# Nanobody design against phosphoribosylglycinamide formyltransferase

The target was phosphoribosylglycinamide formyltransferase from the Terrabacteria group.

Target sequence: MKLAIMASGRGSNAAAILGAVDRGDLHAHVTAIISNRTDAGVIDLAAQHGIPSHVVSRKDFDSRNAQQRRMLELLQMTHTDFVALAGFNSILKPEIVTAYPNQILNIHPSLLPAFAGGMAPQPQTEALKAGVKISGCTVHLVTNAIDAGPIVAQAPVPVLPDDTVDSLSKRILQQEHRLYPMVLQWFADGQTQISDGQVHVRSEENQVIWPKSEH

Starting nanobody, numbered sequentially: QVQLVESGGGLAKPGGSLRLSCVATGTGFDIIAMGWYRQAPGKDRELVAEITSRGNTNYADSVKGRFTISRDDAKNAVYLQMSDLKSEDTAVYYCNIDVYDRERGENPYKDYWGQGTRVTVSS

Folding the sequences together gives this model.
């Protein structure tokens, strides 16, 4: 599976994906890392792994459509099969989404549909404010509906009595780093099928991934 | 904070015309690009037309020569003149603006969507 990673920051989920490739846990070839920021730490991560990185800055284009058309060209030039959004801080415009139907994944730091929208730490902040006792992360397919595409898998995380935004965010992030490479491997193995807006995984796979007690 | 108000949708006959309007209100932002998207039943949302602050336009192939986009910067408004309407033009039409938000921190570039206006072309 030829995989492109799109990111805007230091790329801790991108590092988890690359680590899984290096260990042989993820059967993918990462052909490109694309960022919309020149100062993104994920660019250094790409260099460390010998992966081509591409910076497509918003300020170089007349519109976000023009910027993302350039990103689409890069995905096509690198023969991308699948796109992983890993802390990408721009909403995909319809042209990219339509070009990669059911081929774009995102991870969100809540149990969707709860606390949809925004980026970390906003969903975690809202979870604490709401007083939920369980939160987690969700890997979903990207559609033109923000954070509302078909859910592939979820990993629940307990919300502890003394949690801060930071402590809850770190606990969720540990599960993101586990869940995202695992889901990518399901797609790499052809274990997934989409029917009626639902993602089906082979019956032996569990689309709810419980956290390990490793603390 | 940006708010979008869309109008001008409705029912048309084939070959007819409609004019969509979208007005952006709020403070603390600069509009860079304005556009219209549509979503037909059972299809993905697609770009119909876009116009940039420099006046550059981009049209979907399916509407070239039939639709015209324009903007009024004094009103923060974008218009879509739809002519020679076809049944295939039946969709919910969404206004979209691409902005520089002077009050947003790390990433000031974002977009806003209208709630949509329905266009029905009945044969």
């Amino acid at each position: 599976m030829k995989l492109a990673i799109m990111a805007s920051g230091r790329g801790s989920n991108a590092a988890a994906i690359l680590g899984a490739v290096d260990r042989g846990d993820l059967h993918a070839h990462v052909t490109a890392i694309i960022s919309n920021r020149t100062d993104a730490g994920v660019i250094d991560l790409a260099a460390q792994h010998g992966i081509p990185s591409h910076v497509v800055s918003r300020k170089d284009f007349d519109s976000r459509n023009a910027q993302q058309r350039r990103m689409l060209e890069l995905l096509q030039m690198t023969h991308t099969d699948f796109v992983a959004l890993a802390g990408f801080n721009s909403i995909l415009k319809p042209e990219i989404v339509t070009a990669y139907p059911n081929q774009i994944l995102n991870i969100h730091p809540s149990l969707l549909p709860a606390f949809a929208g925004g980026m970390a730490p906003q969903p975690q902040t809202e979870a604490l404010k709401a007083g939920v006792k369980i939160s987690g992360c969700t890997v979903h397919l990207v559609t033109n509906a923000i954070d509302a595409g078909p859910i592939v898998a979820q990993a629940p995380v307990p919300v502890l009595p003394d949690d801060t935004v930071d402590s809850l965010s770190k606990r969720i992030l540990q599960q993101e780093h586990r869940l995202y490479p695992m889901v990518l491997q399901w797609f790499a193995d052809g274990q997934t099928q989409i029917s009626d807006g639902q993602v089906h995984v082979r019956s032996e796979e569990n689309q709810v991934i419980w956290p390990k007690s490793e603390h | 904070q940006v708010q979008l108000v869309e109008s001008g949708g409705g029912l048309a006959k084939p070959g007819g015309s409609l004019r969509l309007s979208c007005v952006a209100t709020g403070t603390g932002f600069d509009i860079i690009a304005m556009g219209w998207y549509r979503q037909a039943p059972g299809k993905d949302r697609e770009l119909v037309a876009e116009i940039t602050s420099r006046g550059n336009t981009n049209y979907a192939d399916s509407v070239k020569g039939r639709f015209t986009i324009s903007r009024d910067d004094a009103k923060n408004a974008v218009y879509l003149q739809m002519s020679d309407l076809k049944s295939e033009d039946t969709a919910v039409y969404y206004c979209n603006i691409d902005v520089y938000d002077r009050e947003r921190g790390e990433n000031p570039y974002k977009d806003y969507w209208g709630q949509g206006t329905r266009v029905t072309v009945s044969s």

All structures and binding effects were computed rather than measured.

## Target D62 and the nearby arginines

The first design combined the binder mutations N56R in CDR2 and D98E in CDR3. N56 had formed a hydrogen bond with D62 in a target loop, while D98 had rested against the target's helical residue R64 and hydrogen-bonded to its backbone. Predicted binding was greatly improved, and this design became the baseline.

R56 now formed a salt bridge with D62, and E98 kept the R64 contacts while adding a salt bridge to target R58. Binder Y109 also came to lie against R64, while binder I32 lost its packing with R58. Arginine probably suited the acidic D62, and the extra methylene of glutamate may have brought R58 within reach, although neither mutation was tested alone.

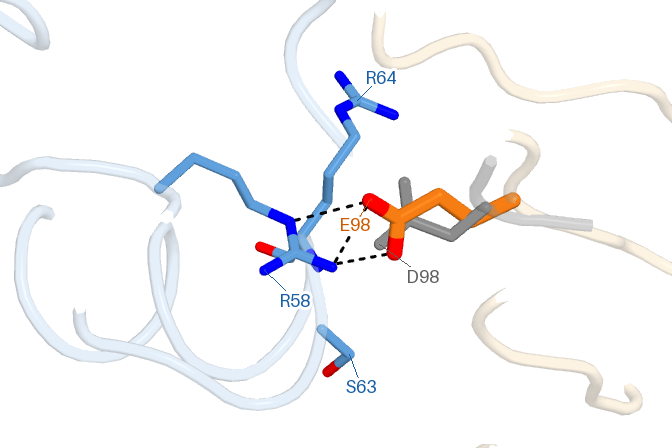
D98E is shown with the old side chain in gray, the new one in orange, and target residues R58, S63 and R64 in blue. Throughout, dashed lines are the polar contacts of just the one model drawn; a bond that most other predictions lack is treated as absent in the text.

The next design paired R56H with Y109W in CDR3. R56 had bridged to target D62, and Y109 had lain against target R58 and R64. The modelled interface deteriorated sharply, and the binder could not be placed reliably. Histidine is shorter than arginine and mostly neutral, and tryptophan may have been too bulky beside the target arginines, so either could have been responsible.

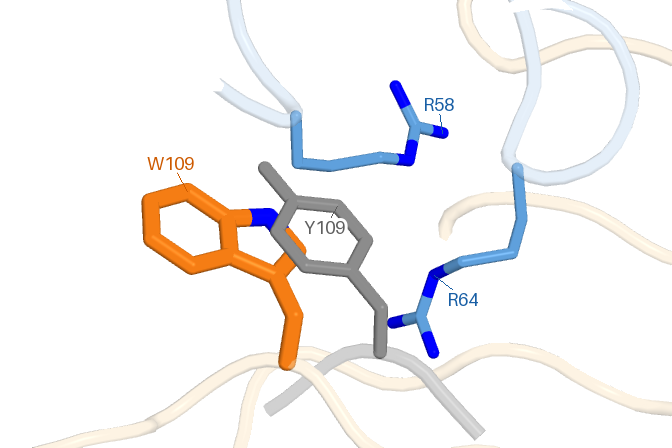
Y109W is shown beside target R58 and R64.

R54Q changed another CDR2 arginine that formed a salt bridge with target D62. This mutation was predicted to weaken binding severely, and it gave no dependable binding geometry. Since glutamine can donate hydrogen bonds but carries no charge, polarity alone appeared insufficient here.

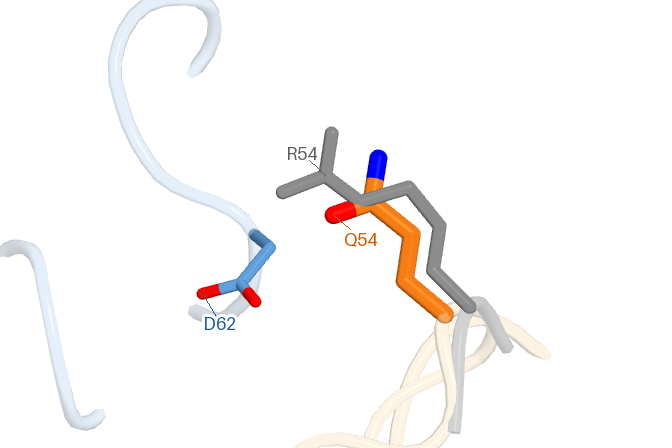
R54Q is shown with target D62.

R54Y was then combined with N107I in CDR3. R54 had paired with D62, whereas N107 had packed against the target loop residue N89 and hydrogen-bonded to its backbone. Predicted binding was greatly reduced, leaving the arrangement of the complex uncertain. Tyrosine cannot supply a positive charge, nor the isoleucine side chain a hydrogen bond, and both losses may have contributed.

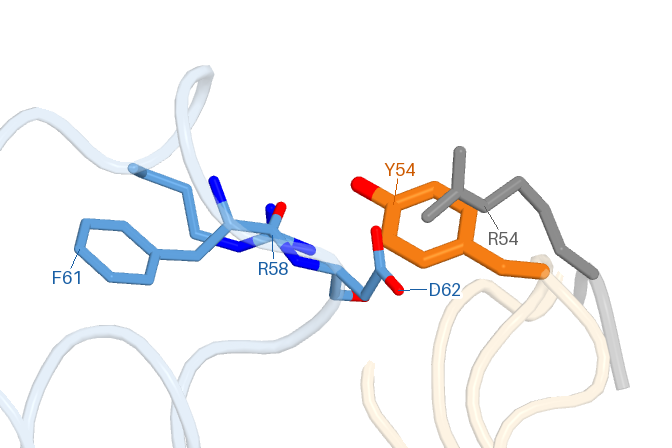
R54Y is overlaid on the baseline pose, with target R58, F61 and D62.

R54I placed a branched hydrophobic residue at the same D62-facing position. The modelled interface deteriorated markedly, and no new contacts could be assigned with confidence. Every replacement tried for R54 had removed its positive charge, which suggested that its salt bridge mattered even with R56 nearby. The baseline still carried only N56R and D98E.

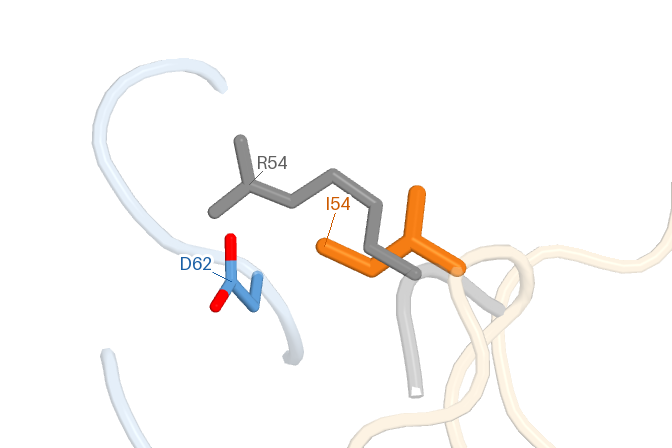
R54I is shown alongside target D62.

## The basic surface around target R58, R64 and K93

Y109R replaced the CDR3 aromatic ring that lay against target R58 and R64. It was predicted to weaken binding greatly, and the binder's position became uncertain. A tyrosine ring can pack along arginine side chains without an electrostatic penalty, whereas another arginine was probably repelled by them.

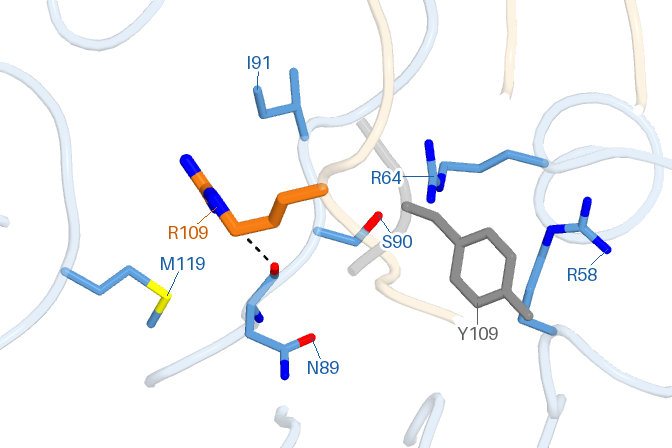
Y109R is shown among target R58, R64, N89, S90, I91 and M119.

Another design joined I32Y in CDR1 to the reversion R56N. I32 had only grazed target R58 and D62, while R56 had formed a salt bridge with D62. Predicted binding fell far below the baseline, with no trustworthy model of the contacts. Loss of the charge pair was a plausible cause, but crowding by the larger residue at position 32 could not be excluded.

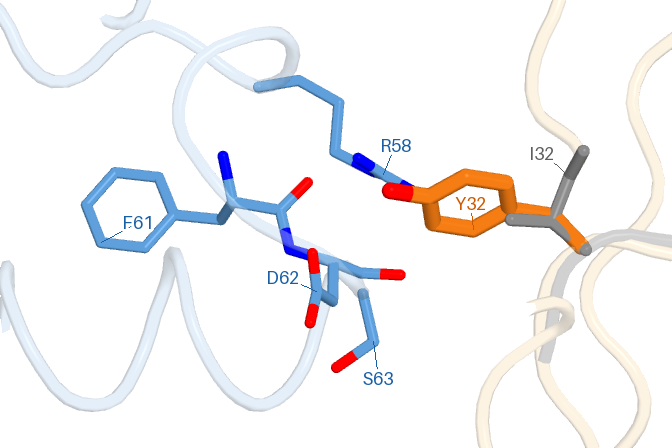
I32Y is superimposed on the baseline pose, near target R58, F61, D62 and S63.

R56K and E98T together altered the arginine paired with target D62 and the glutamate that engaged target R58 and R64. The modelled interface deteriorated severely, and no reliable pose emerged. Threonine lacks the charge and reach of glutamate, while lysine keeps the charge of arginine without its flat hydrogen-bonding group. Either difference might have mattered, so the tolerance for lysine at position 56 remained unknown.

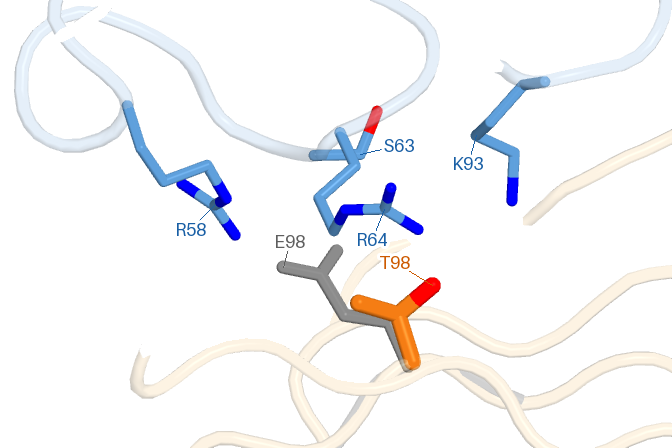
E98T is overlaid on the baseline pose, with target R58, S63, R64 and K93.

E98K, made alone, reversed the charge of the residue that bridged to target R58 and hydrogen-bonded to the R64 backbone. Predicted binding was sharply reduced. The complex was too uncertain to interpret in detail, but lysine probably exchanged attraction for repulsion on this basic surface.

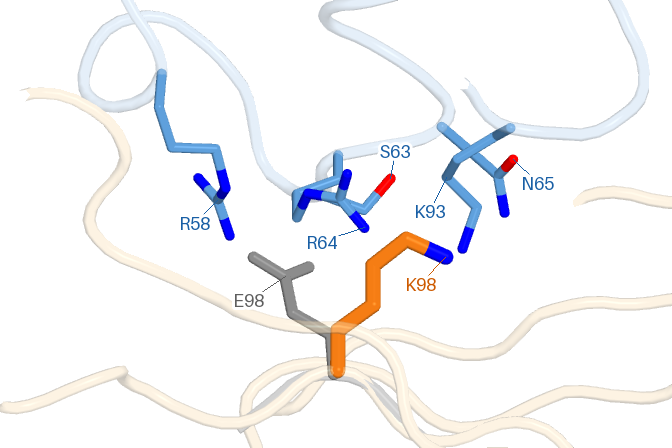
E98K is placed on the baseline pose, among target R58, S63, R64, N65 and K93.

Further along CDR3, D111F substituted an aromatic ring for the aspartate that formed salt bridges with target R64 and K93. The mutation was predicted to weaken binding substantially, and the binder had no well-defined placement. Phenylalanine likely deprived these basic residues of a counter-charge while adding bulk. The baseline was therefore retained.

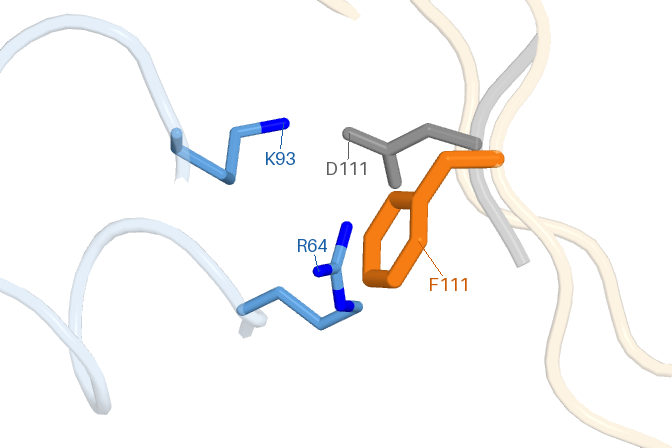
D111F is superimposed on the baseline pose, beside target R64 and K93.

## The target's N89 loop and the flank of R58

N107L replaced the CDR3 asparagine that rested against target N89 and hydrogen-bonded to its backbone. Predicted binding was reduced, though less drastically than in the preceding design, and the mutation was not kept. L107 still packed against N89 but lacked the hydrogen bond. Packing was also lost between binder D44 and target T98, and between binder Y109 and target R64. The polar contact may thus have helped to orient the binder in a way that a similarly sized hydrophobic residue could not.

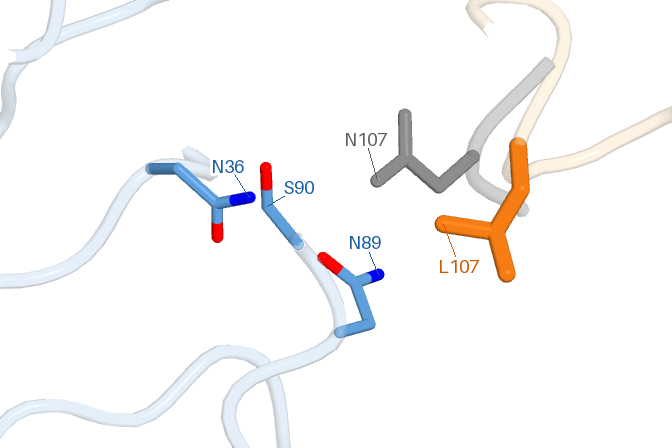
N107L is shown with target N36, N89 and S90.

In CDR1, I32K changed a residue that made only glancing contact with target R58 and D62. This mutation was predicted to strengthen binding, and it joined N56R and D98E in the baseline. K32 itself merely brushed R58 and formed no salt bridge, but the adjacent binder residue A33 gained packing against target S63, a contact also seen in the starting design. A small adjustment of CDR1 may have helped, as the lysine's own contacts did not explain the gain.

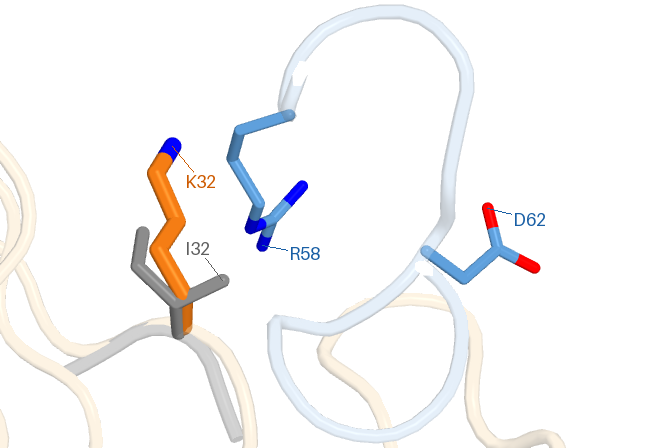
I32K is shown near target R58 and D62.

On this baseline, Y109Q exchanged the ring lying against target R58 and R64 for a flexible amide. The modelled interface deteriorated greatly. Q109 still packed against R58 but no longer against R64, and the binder framework residue Y37 lost its hydrogen bond to target K93. A new hydrogen bond from binder D44 to target T98 and packing of binder W113 against target P94 did not compensate. Together with the arginine variant and the less conclusive tryptophan design, this suggested a preference for a ring of about tyrosine's size.

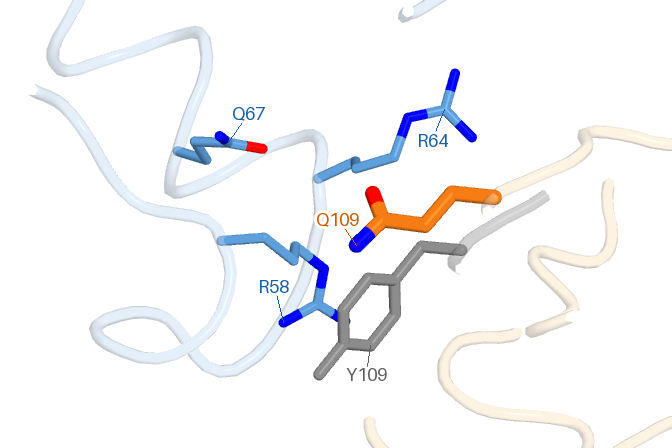
Y109Q is shown beside target R58, R64 and Q67.

## CDR2 against target residues D62 to N65

E50H and T52L were introduced together in CDR2. E50 had hydrogen-bonded to target S63 and N65 and packed against the latter, while T52 had rested against target D62. Predicted binding was strongly reduced, and the contacts could not be resolved. Histidine may have disrupted the hydrogen bonding, or leucine may have fitted poorly beside D62, but their effects were not separable.

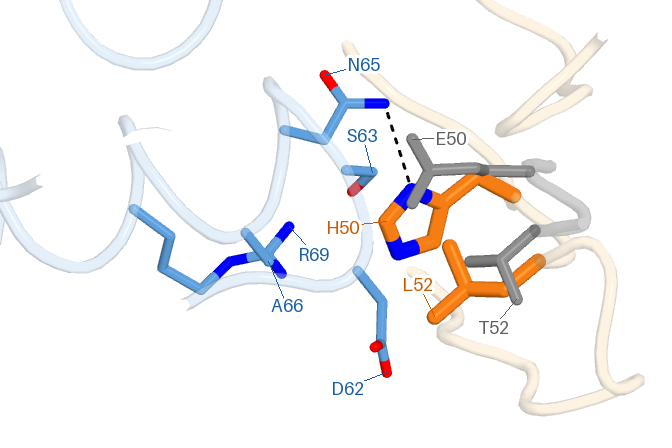
E50H and T52L are shown with target D62, S63, N65, A66 and R69.

T52K alone put a positive side chain in place of the threonine touching target D62. It was predicted to weaken binding severely and yielded no credible pose, so the baseline stood. Although lysine complements aspartate in charge, D62 was already engaged by binder R54 and R56. Both lysine and leucine are larger than threonine, so limited space was a possible explanation for both designs.

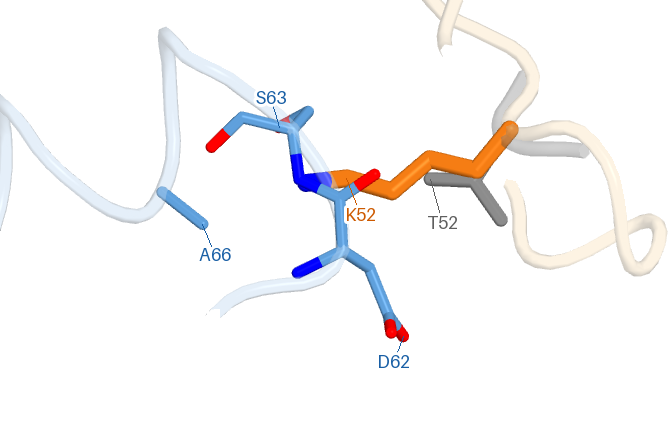
T52K is overlaid on the baseline pose, with target D62, S63 and A66.

## The interface as a whole

The best design carried I32K, N56R and D98E. Its predicted binding was greatly improved over the starting nanobody, and its interface was modelled with confidence.

Final sequence: QVQLVESGGGLAKPGGSLRLSCVATGTGFDIKAMGWYRQAPGKDRELVAEITSRGRTNYADSVKGRFTISRDDAKNAVYLQMSDLKSEDTAVYYCNIEVYDRERGENPYKDYWGQGTRVTVSS

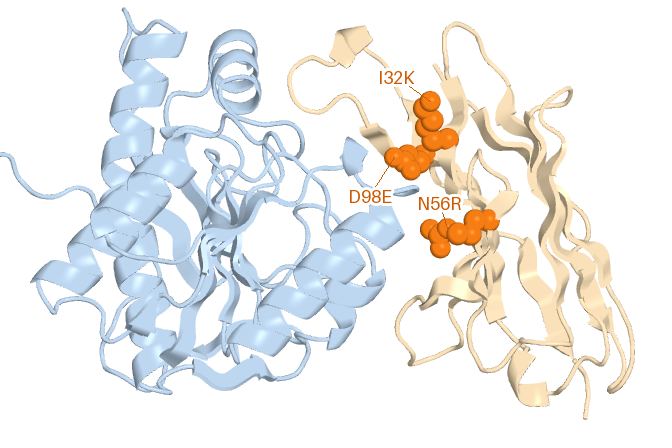
The whole final complex is shown with the target in pale blue, the binder in pale orange, and the side chains changed by I32K, N56R and D98E as orange spheres.

The predictions favored a binder that matched the target's charges locally. Arginines at binder positions 54 and 56 met the acidic D62, while binder E98 and D111 met the basic surface of R58, R64 and K93. Tyrosine at 109 provided packing against the target arginines, and asparagine at 107 provided a hydrogen bond to the N89 backbone. Lysine was preferred to isoleucine at the peripheral position 32, for reasons that remained unclear.

Polar binder residues supported these contacts, with E50 engaging target S63 and N65 and the small T52 fitting against D62. Binder Y37 and N96 both hydrogen-bonded to target K93, although neither was varied.

The predictions disfavored removing the charge at 54, placing a positive residue at 52, 98 or 109, giving up the ring at 109, and putting hydrophobic residues in place of N107 or D111. Overall, they favored complementary charge where a side chain had the room and reach to pair, with the surrounding hydrogen bonds and aromatic packing preserved.